Target, a YtkA-like domain-containing protein from unclassified Candidatus Aminicenantes: MEIEVPGAGGKEVMKRAMAFLAAYCLLLGPASADKLELKKKAGEYEVGISIDRNPPVVGDNTLEVKITDAAGNPLENAKVLVNYYMPPMPRMAPMNYKEQAKFKKGRYVLEMSLIMAGPWIIILKITAGEKTTTAKFNFDAH

Starting binder, a 72-residue helical minibinder: PPSPLELALEAEKRRARRILRKQLRRELRQKANGEPATEEQARMTPAQIRRRIQRQLDSYIAYLEEEYAALQ

Folding the sequences together gives this model.
Amino acid sequence: MEIEVPGAGGKEVMKRAMAFLAAYCLLLGPASADKLELKKKAGEYEVGISIDRNPPVVGDNTLEVKITDAAGNPLENAKVLVNYYMPPMPRMAPMNYKEQAKFKKGRYVLEMSLIMAGPWIIILKITAGEKTTTAKFNFDAH
Amino acid sequence: PPSPLELALEAEKRRARRILRKQLRRELRQKANGEPATEEQARMTPAQIRRRIQRQLDSYIAYLEEEYAALQ
Repeated sequence: MEIEVPGAGGKEVMKRAMAFLAAYCLLLGPASADKLELKKKAGEYEVGISIDRNPPVVGDNTLEVKITDAAGNPLENAKVLVNYYMPPMPRMAPMNYKEQAKFKKGRYVLEMSLIMAGPWIIILKITAGEKTTTAKFNFDAH
Repeated sequence: PPSPLELALEAEKRRARRILRKQLRRELRQKANGEPATEEQARMTPAQIRRRIQRQLDSYIAYLEEEYAALQ
């Protein structure tokens, strides 16, 4: 007479596998970075940029700038000049662009067209009232 | 028939033209809307803006042609 020891049934193995997959998916979800985000202090402000490509690409990128004051409130009604450029190259005309970002839904937004891969520099000139503040960011485009 | 390198070079040129055409349209629209980013841009005519963008495009195309020639 043979008596089999009760083992983990198909239901129990399936429940553990499904729990494992769910935990794995949760870990992968938060670890996925689909935007490039950089943040620093500039004068009295905290200035963050977000680019909708990570890494940024040759072609169209959406730049969003979030500026908060020392009290943590969004800076609204500012003029945000975005200067983005590549370091100069001896055989090329300067690739230097200046555009004003537009305030939309709590952020300053600009379509940023990058013509070639390589290093790019962003200088933000933030004017609120009579005060002007600058912030500098760097990235490589692919 | 064109070689794979010749096809790639022409594709890069087309992309560069598309990108800089968008940049030109944005700058002209901002100027027409009374929203130039700088006083210098406010003083530039549409023709001057077009020439600046064209110089950038021409210099990049020349760079691409040199890079692709070196690959042959």

The site spanned several target strands and their adjoining loops. Binder helix 1 lay across the hydrophobic V58 and I115 and formed salt bridges with the target's D60 and E99. A binder loop and helix 2 met the target around L81 and K98, while helix 3 followed the methionine-rich target stretch from R91 to Y97 and reached M116. All structures and binding effects here were computed, not measured.

The first variant carried E65→D, and its predicted affinity came out higher. This helix 3 position had no stable contact with the target as either acid, so the contacts did not explain why the shorter side chain helped. The variant became the working design.

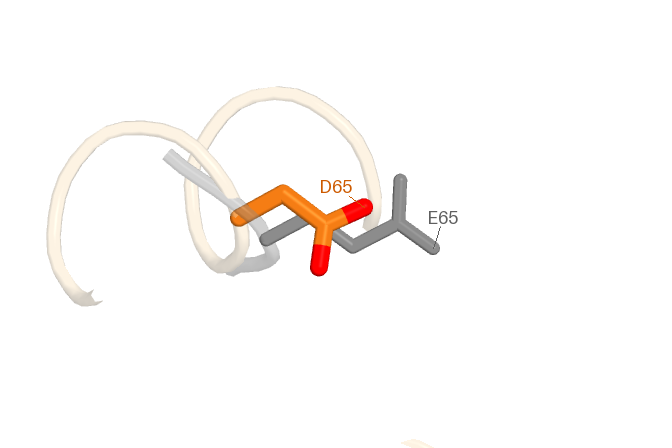
E65→D, with the old side chain in gray and the new in orange; target residues, otherwise blue, are too distant to appear. Each close-up shows one of several predicted models, with close polar atoms joined by dashes; the description keeps to bonds found in a majority of the models.

E35→K in the loop, paired with Y60→F in helix 3, was predicted to bind far worse. The charge reversal removed a glancing contact with target K102 and may have introduced repulsion. F60, lacking the hydroxyl, kept target I115 and M116 and added M92 and M95. Binder Q30 gained a hydrogen bond, but Q41 lost its bond to the target's K98 backbone and Q56 its bond to target Y97. Either swap could have been responsible.

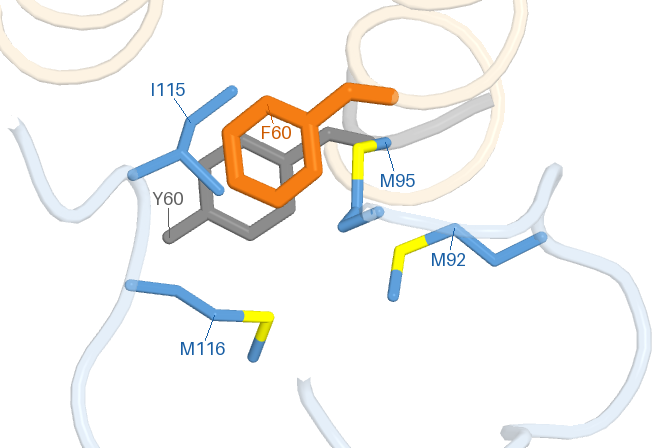
Y60→F beside target M92, M95, I115 and M116.

Against the working design, A16→Y, R52→M and Q56→M together lost heavily on predicted binding, and the binder could not be placed reliably. In helix 3, Q56 had hydrogen-bonded to target Y97 and the P94 backbone, a job methionine is ill suited to. A16 in helix 1 had only grazed target I115, and R52 had grazed target N96 and Y97. Losing the Q56 amide was a plausible cause, though not an isolated one.

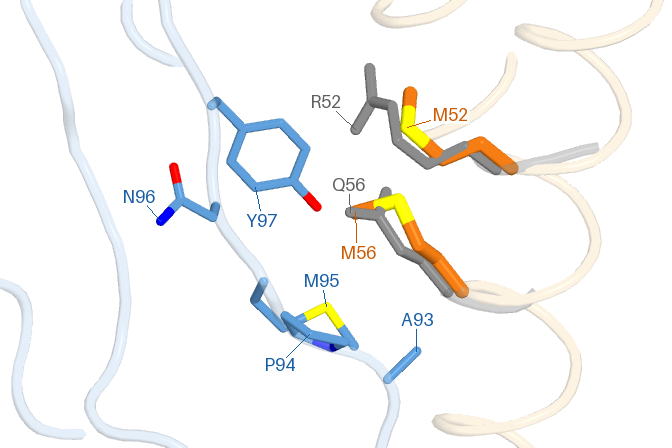
Q56→M and R52→M laid onto the earlier pose, with target A93, P94, M95, N96 and Y97.

For E12→D with Q30→L, both in helix 1, the computed verdict was a gain. D12 gave up a marginal contact with target I115, while L30 settled against target E99, which glutamine had only brushed. Even a glutamate offers methylene groups for a leucine to rest on. Binder Q23 and R26 lost hydrogen bonds, but A37 and R52 gained them to target Q100 and N96, and Y63 reached target M89. Both swaps were carried forward.

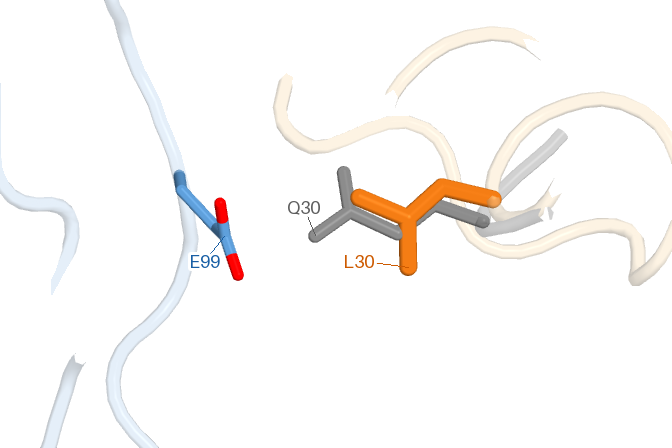
Q30→L next to target E99.

Predicted affinity after P36→M, E67→Q and A70→K turned out higher. Neither the loop position nor the two in helix 3 held a lasting target contact before or after. The binder even lost the A37 hydrogen bond to target Q100 and the T38 packing against target K98, so the contacts left the gain unexplained. All three swaps joined the working design.

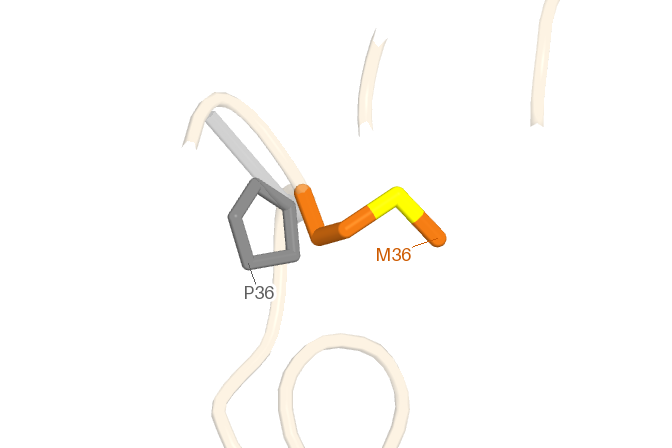
P36→M, with no target residue near enough to draw.

L20→I was about equivalent to the working design in modelled binding. Both isomers rested against target I115 from helix 1, suggesting that this hydrophobic contact tolerated a shifted branch point. L20 stayed.

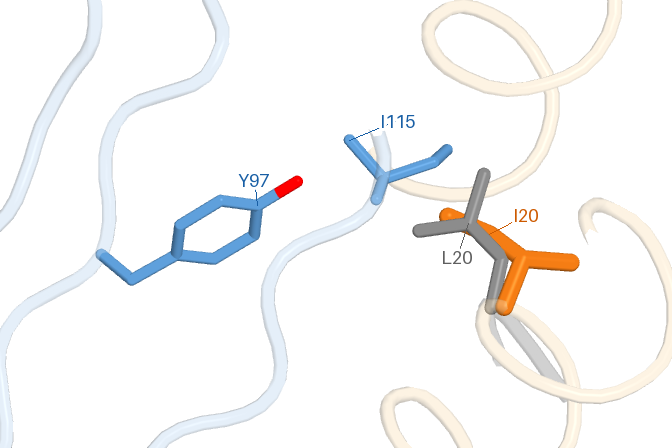
L20→I with target Y97 and I115.

The helix 1 pair K22→R and R26→M lost by a wide margin on predicted binding. R22 preserved the salt bridges to target D60 and E111. M26 still lay against target E99 but could not pair with its charge, and binder R52 lost its hydrogen bond to the target's N96 backbone. The missing salt bridge was the natural suspect, although R22 may have contributed.

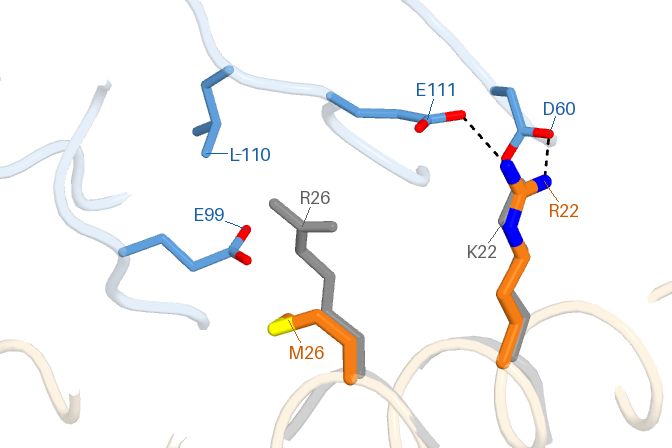
K22→R and R26→M among target D60, E99, L110 and E111.

With R15→Q, Q41→E and E66→T, the prediction was a large loss. Each helix gave something up: Q15 only skimmed target V58, E41 touched target K98 without the hydrogen bond to its backbone, and the short, neutral T66 lost the salt bridge to target R91. The bond from R52 to target N96 also went, so several costs may have added up.

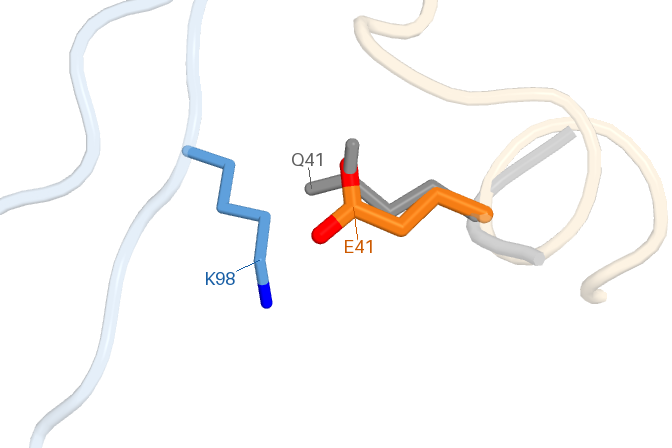
Q41→E beside target K98.

Computed affinity following I19→F, R26→Y and Y63→L was much lower, and no dependable binding arrangement emerged. I19 had fitted against target V58, G59 and I115, R26 had paired with target E99, and Y63 had covered target M89, M92 and M116. Crowding at 19, lost charge at 26 or loss of the ring against the methionines could each have done the damage.

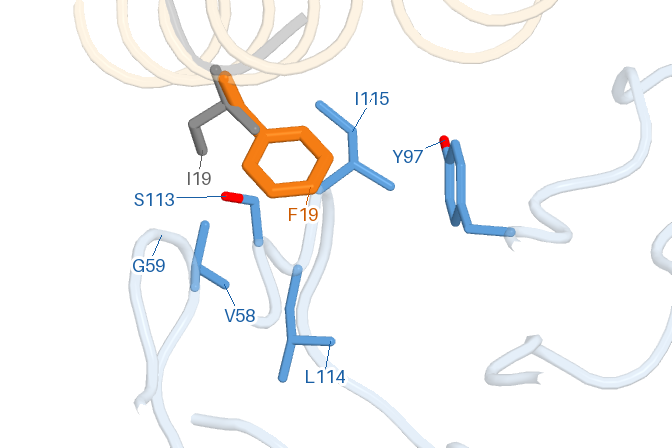
I19→F laid onto the earlier pose, with target V58, G59, Y97, S113, L114 and I115.

L20→F, K22→R and T38→I together were predicted to be far worse than the working design. The larger F20 reached target M95 as well as I115, and I38 in the loop sat more firmly on target L81 and K98. However, R22 bridged only to target D60, dropping E111, while I19 came off target V58 and G59 and R26 lost its packing against target E99. The new contacts seemed to come at the expense of helix 1's fit.

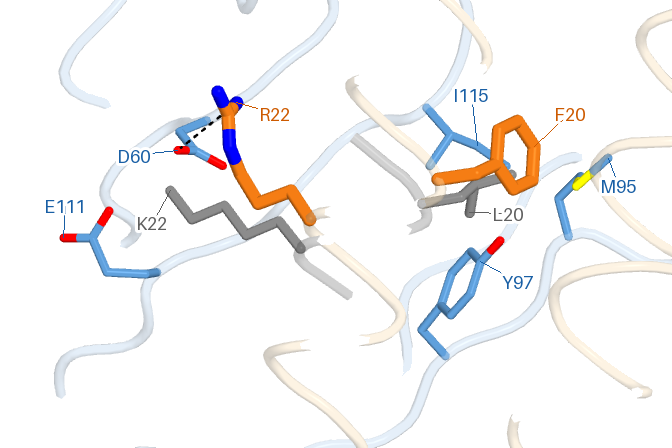
L20→F and K22→R with target D60, M95, Y97, E111 and I115.

Set against the working design, K22→R with S59→Q fell far behind in expected binding. In helix 3, Q59 kept serine's contact with target M92 and its hydrogen bond to the A93 backbone, and added packing on A93. R22 again lost target E111, and R52 released target N96. The longer side chains may have shifted the fit, but their effects could not be separated.

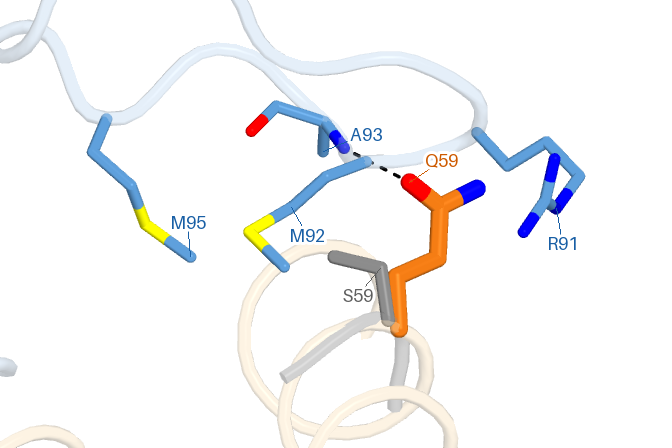
S59→Q alongside target R91, M92, A93 and M95.

The verdict on L20→I, K22→R and E35→H was a predicted loss. I20 held on to target I115, R22 bridged to target D60 but not E111, and H35 lost the faint contact with target K102. Since L20→I alone had been neutral, suspicion fell on the other two swaps.

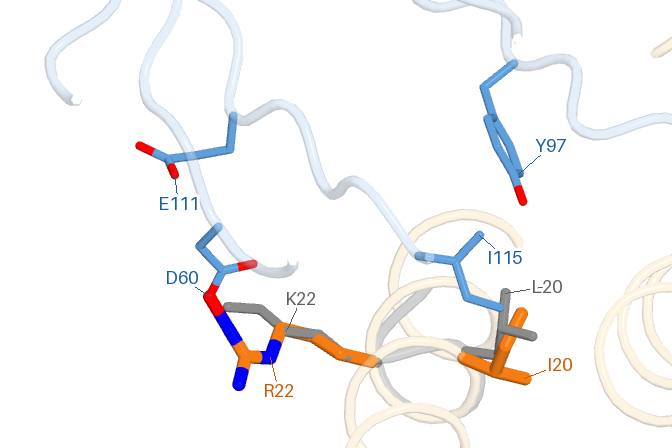
K22→R and L20→I with target D60, Y97, E111 and I115.

After I19→V and R26→E, modelled affinity dropped steeply, and the binder's position was too uncertain to read contacts from. Valine shortened a side chain that had touched target V58, G59 and I115. Glutamate put a negative charge where R26 had paired with target E99, making repulsion a likely contributor.

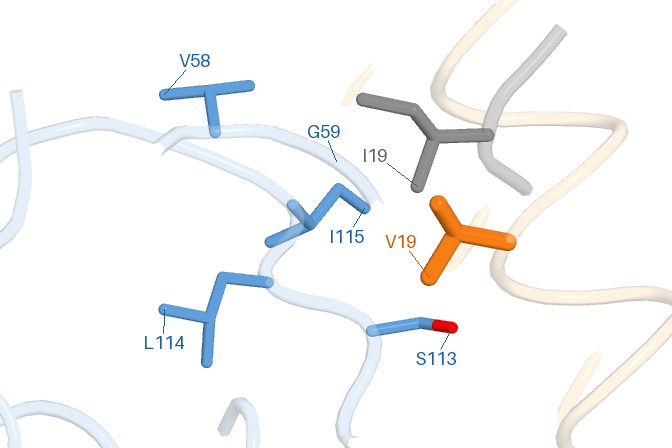
I19→V with target V58, G59, S113, L114 and I115.

A37→L with Y60→F came out worse in predicted binding. In the loop, L37 added target Q100 to L81 and E99, and on helix 3, F60 added target M92 to I115 and M116. Only the contact between binder I19 and target V58 disappeared, so the contacts explained little. Both variants with F60 had now lost, hinting that the tyrosine hydroxyl was useful.

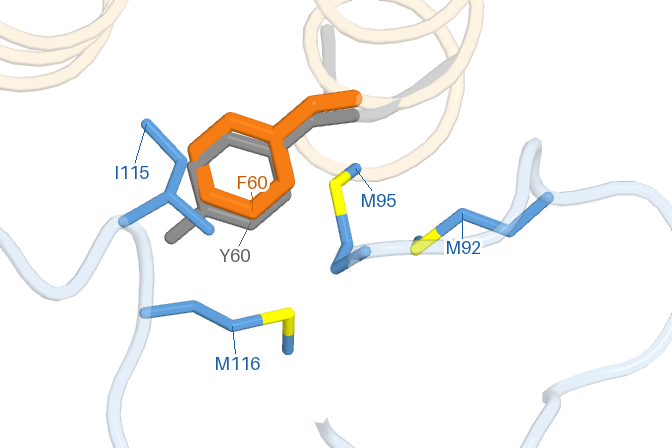
Y60→F among target M92, M95, I115 and M116.

Compared with the working design, I19→V plus Q56→K lost badly on computed binding. The smaller V19 kept target I115 but no longer reached V58 or G59. K56 retained the packing on target M95 and Y97 and the bond to the P94 backbone, but not the hydrogen bond to Y97, perhaps because lysine cannot accept one as an amide can. Binder R52 also let go of target N96.

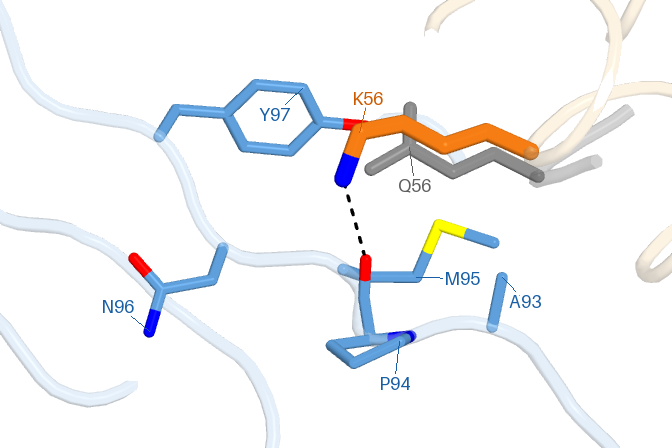
Q56→K beside target A93, P94, M95, N96 and Y97.

For R15→L, the predicted effect was neutral. Leucine lay against target V58 just as arginine had, suggesting that this helix 1 position used arginine's aliphatic stem more than its charge. The working design kept R15.

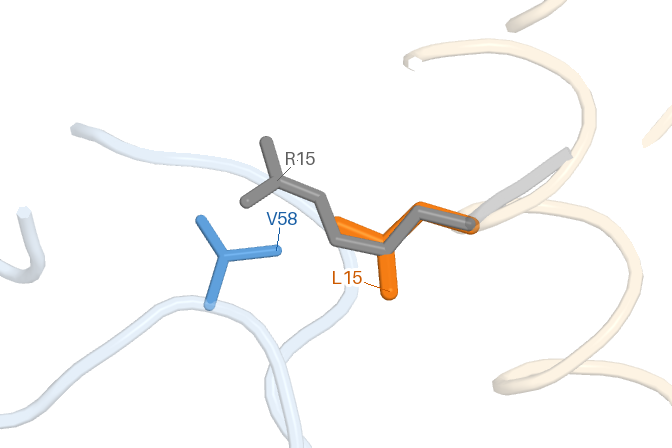
R15→L next to target V58.

Predicted affinity with Q41→E alone turned out lower. This helix 2 residue still touched target K98 but lost the hydrogen bond to its backbone, and binder I19 slipped off target V58. Glutamate is nearly the same shape as glutamine but has no side-chain donor, so the likely cost was that bond, along with any penalty for the added charge.

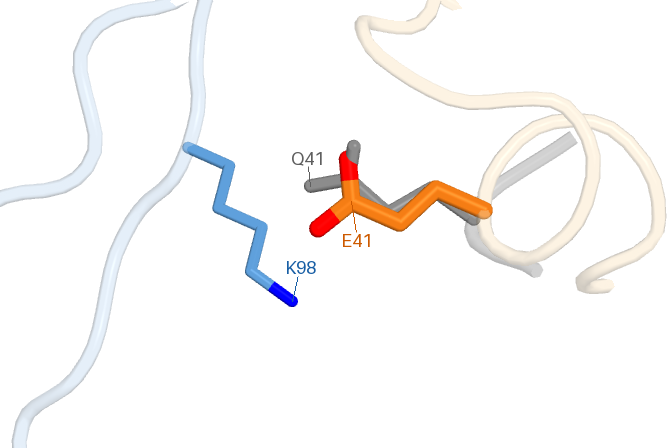
Q41→E with target K98.

R15→V, L20→V and L30→I, all in helix 1, were computed to bind worse than the working design. V15 scarcely reached target V58, while V20 and I30 kept their contacts with target I115 and E99. Binder K22 gained packing on target D60, but R52 lost its bond to target N96. Three added β-branched residues may also have suited the helix poorly.

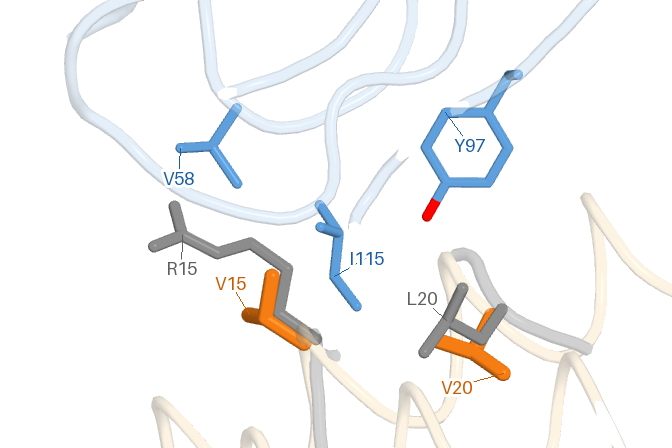
L20→V and R15→V with target V58, Y97 and I115.

The best design overall carried E12→D, Q30→L, P36→M, E65→D, E67→Q and A70→K. It was predicted to bind far better than the start, with a confidently modelled interface.

Its sequence: PPSPLELALEADKRRARRILRKQLRRELRLKANGEMATEEQARMTPAQIRRRIQRQLDSYIAYLDEQYAKLQ

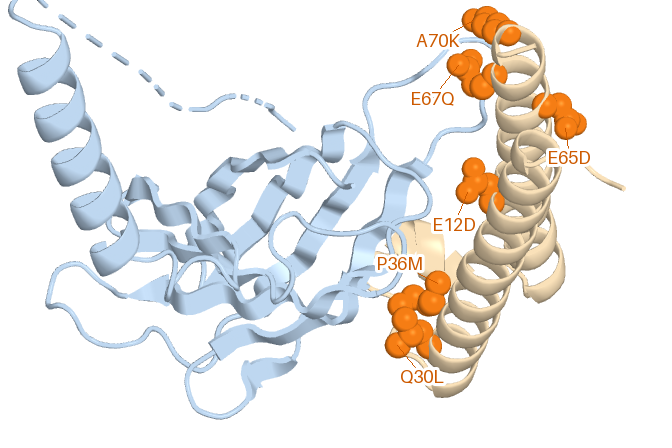
The whole final complex, with the target in pale blue, the binder in pale orange and side chains that differ from the start as orange spheres.

On helix 1, the predictions favored aliphatic packing beside positive charge. Isoleucine at 19 covered target V58, G59 and I115, leucine or isoleucine at 20 met target I115, and arginine or leucine at 15 reached target V58. Lysine at 22 paired with target D60 and E111, while R26 and L30 engaged target E99. Every variant that changed 19, 22 or 26 lost, even with arginine for lysine, although none of those swaps was made alone.

Elsewhere, the predictions favored side chains that could hydrogen-bond to the target backbone: binder Q41, R52, Q56 and S59, facing K98, N96, P94 and A93 respectively, with the clearest evidence for Q41. The best design also kept tyrosines at 60 and 63 against the target's methionine-rich surface, and E66 opposite target R91. The changes to avoid appeared to be an acid at 41, loss of the positive charge at 26, resizing 19, and trading polar bonds for extra packing. The predicted gains came from variants that left these core residues in place and altered positions at the rim of the interface or away from it.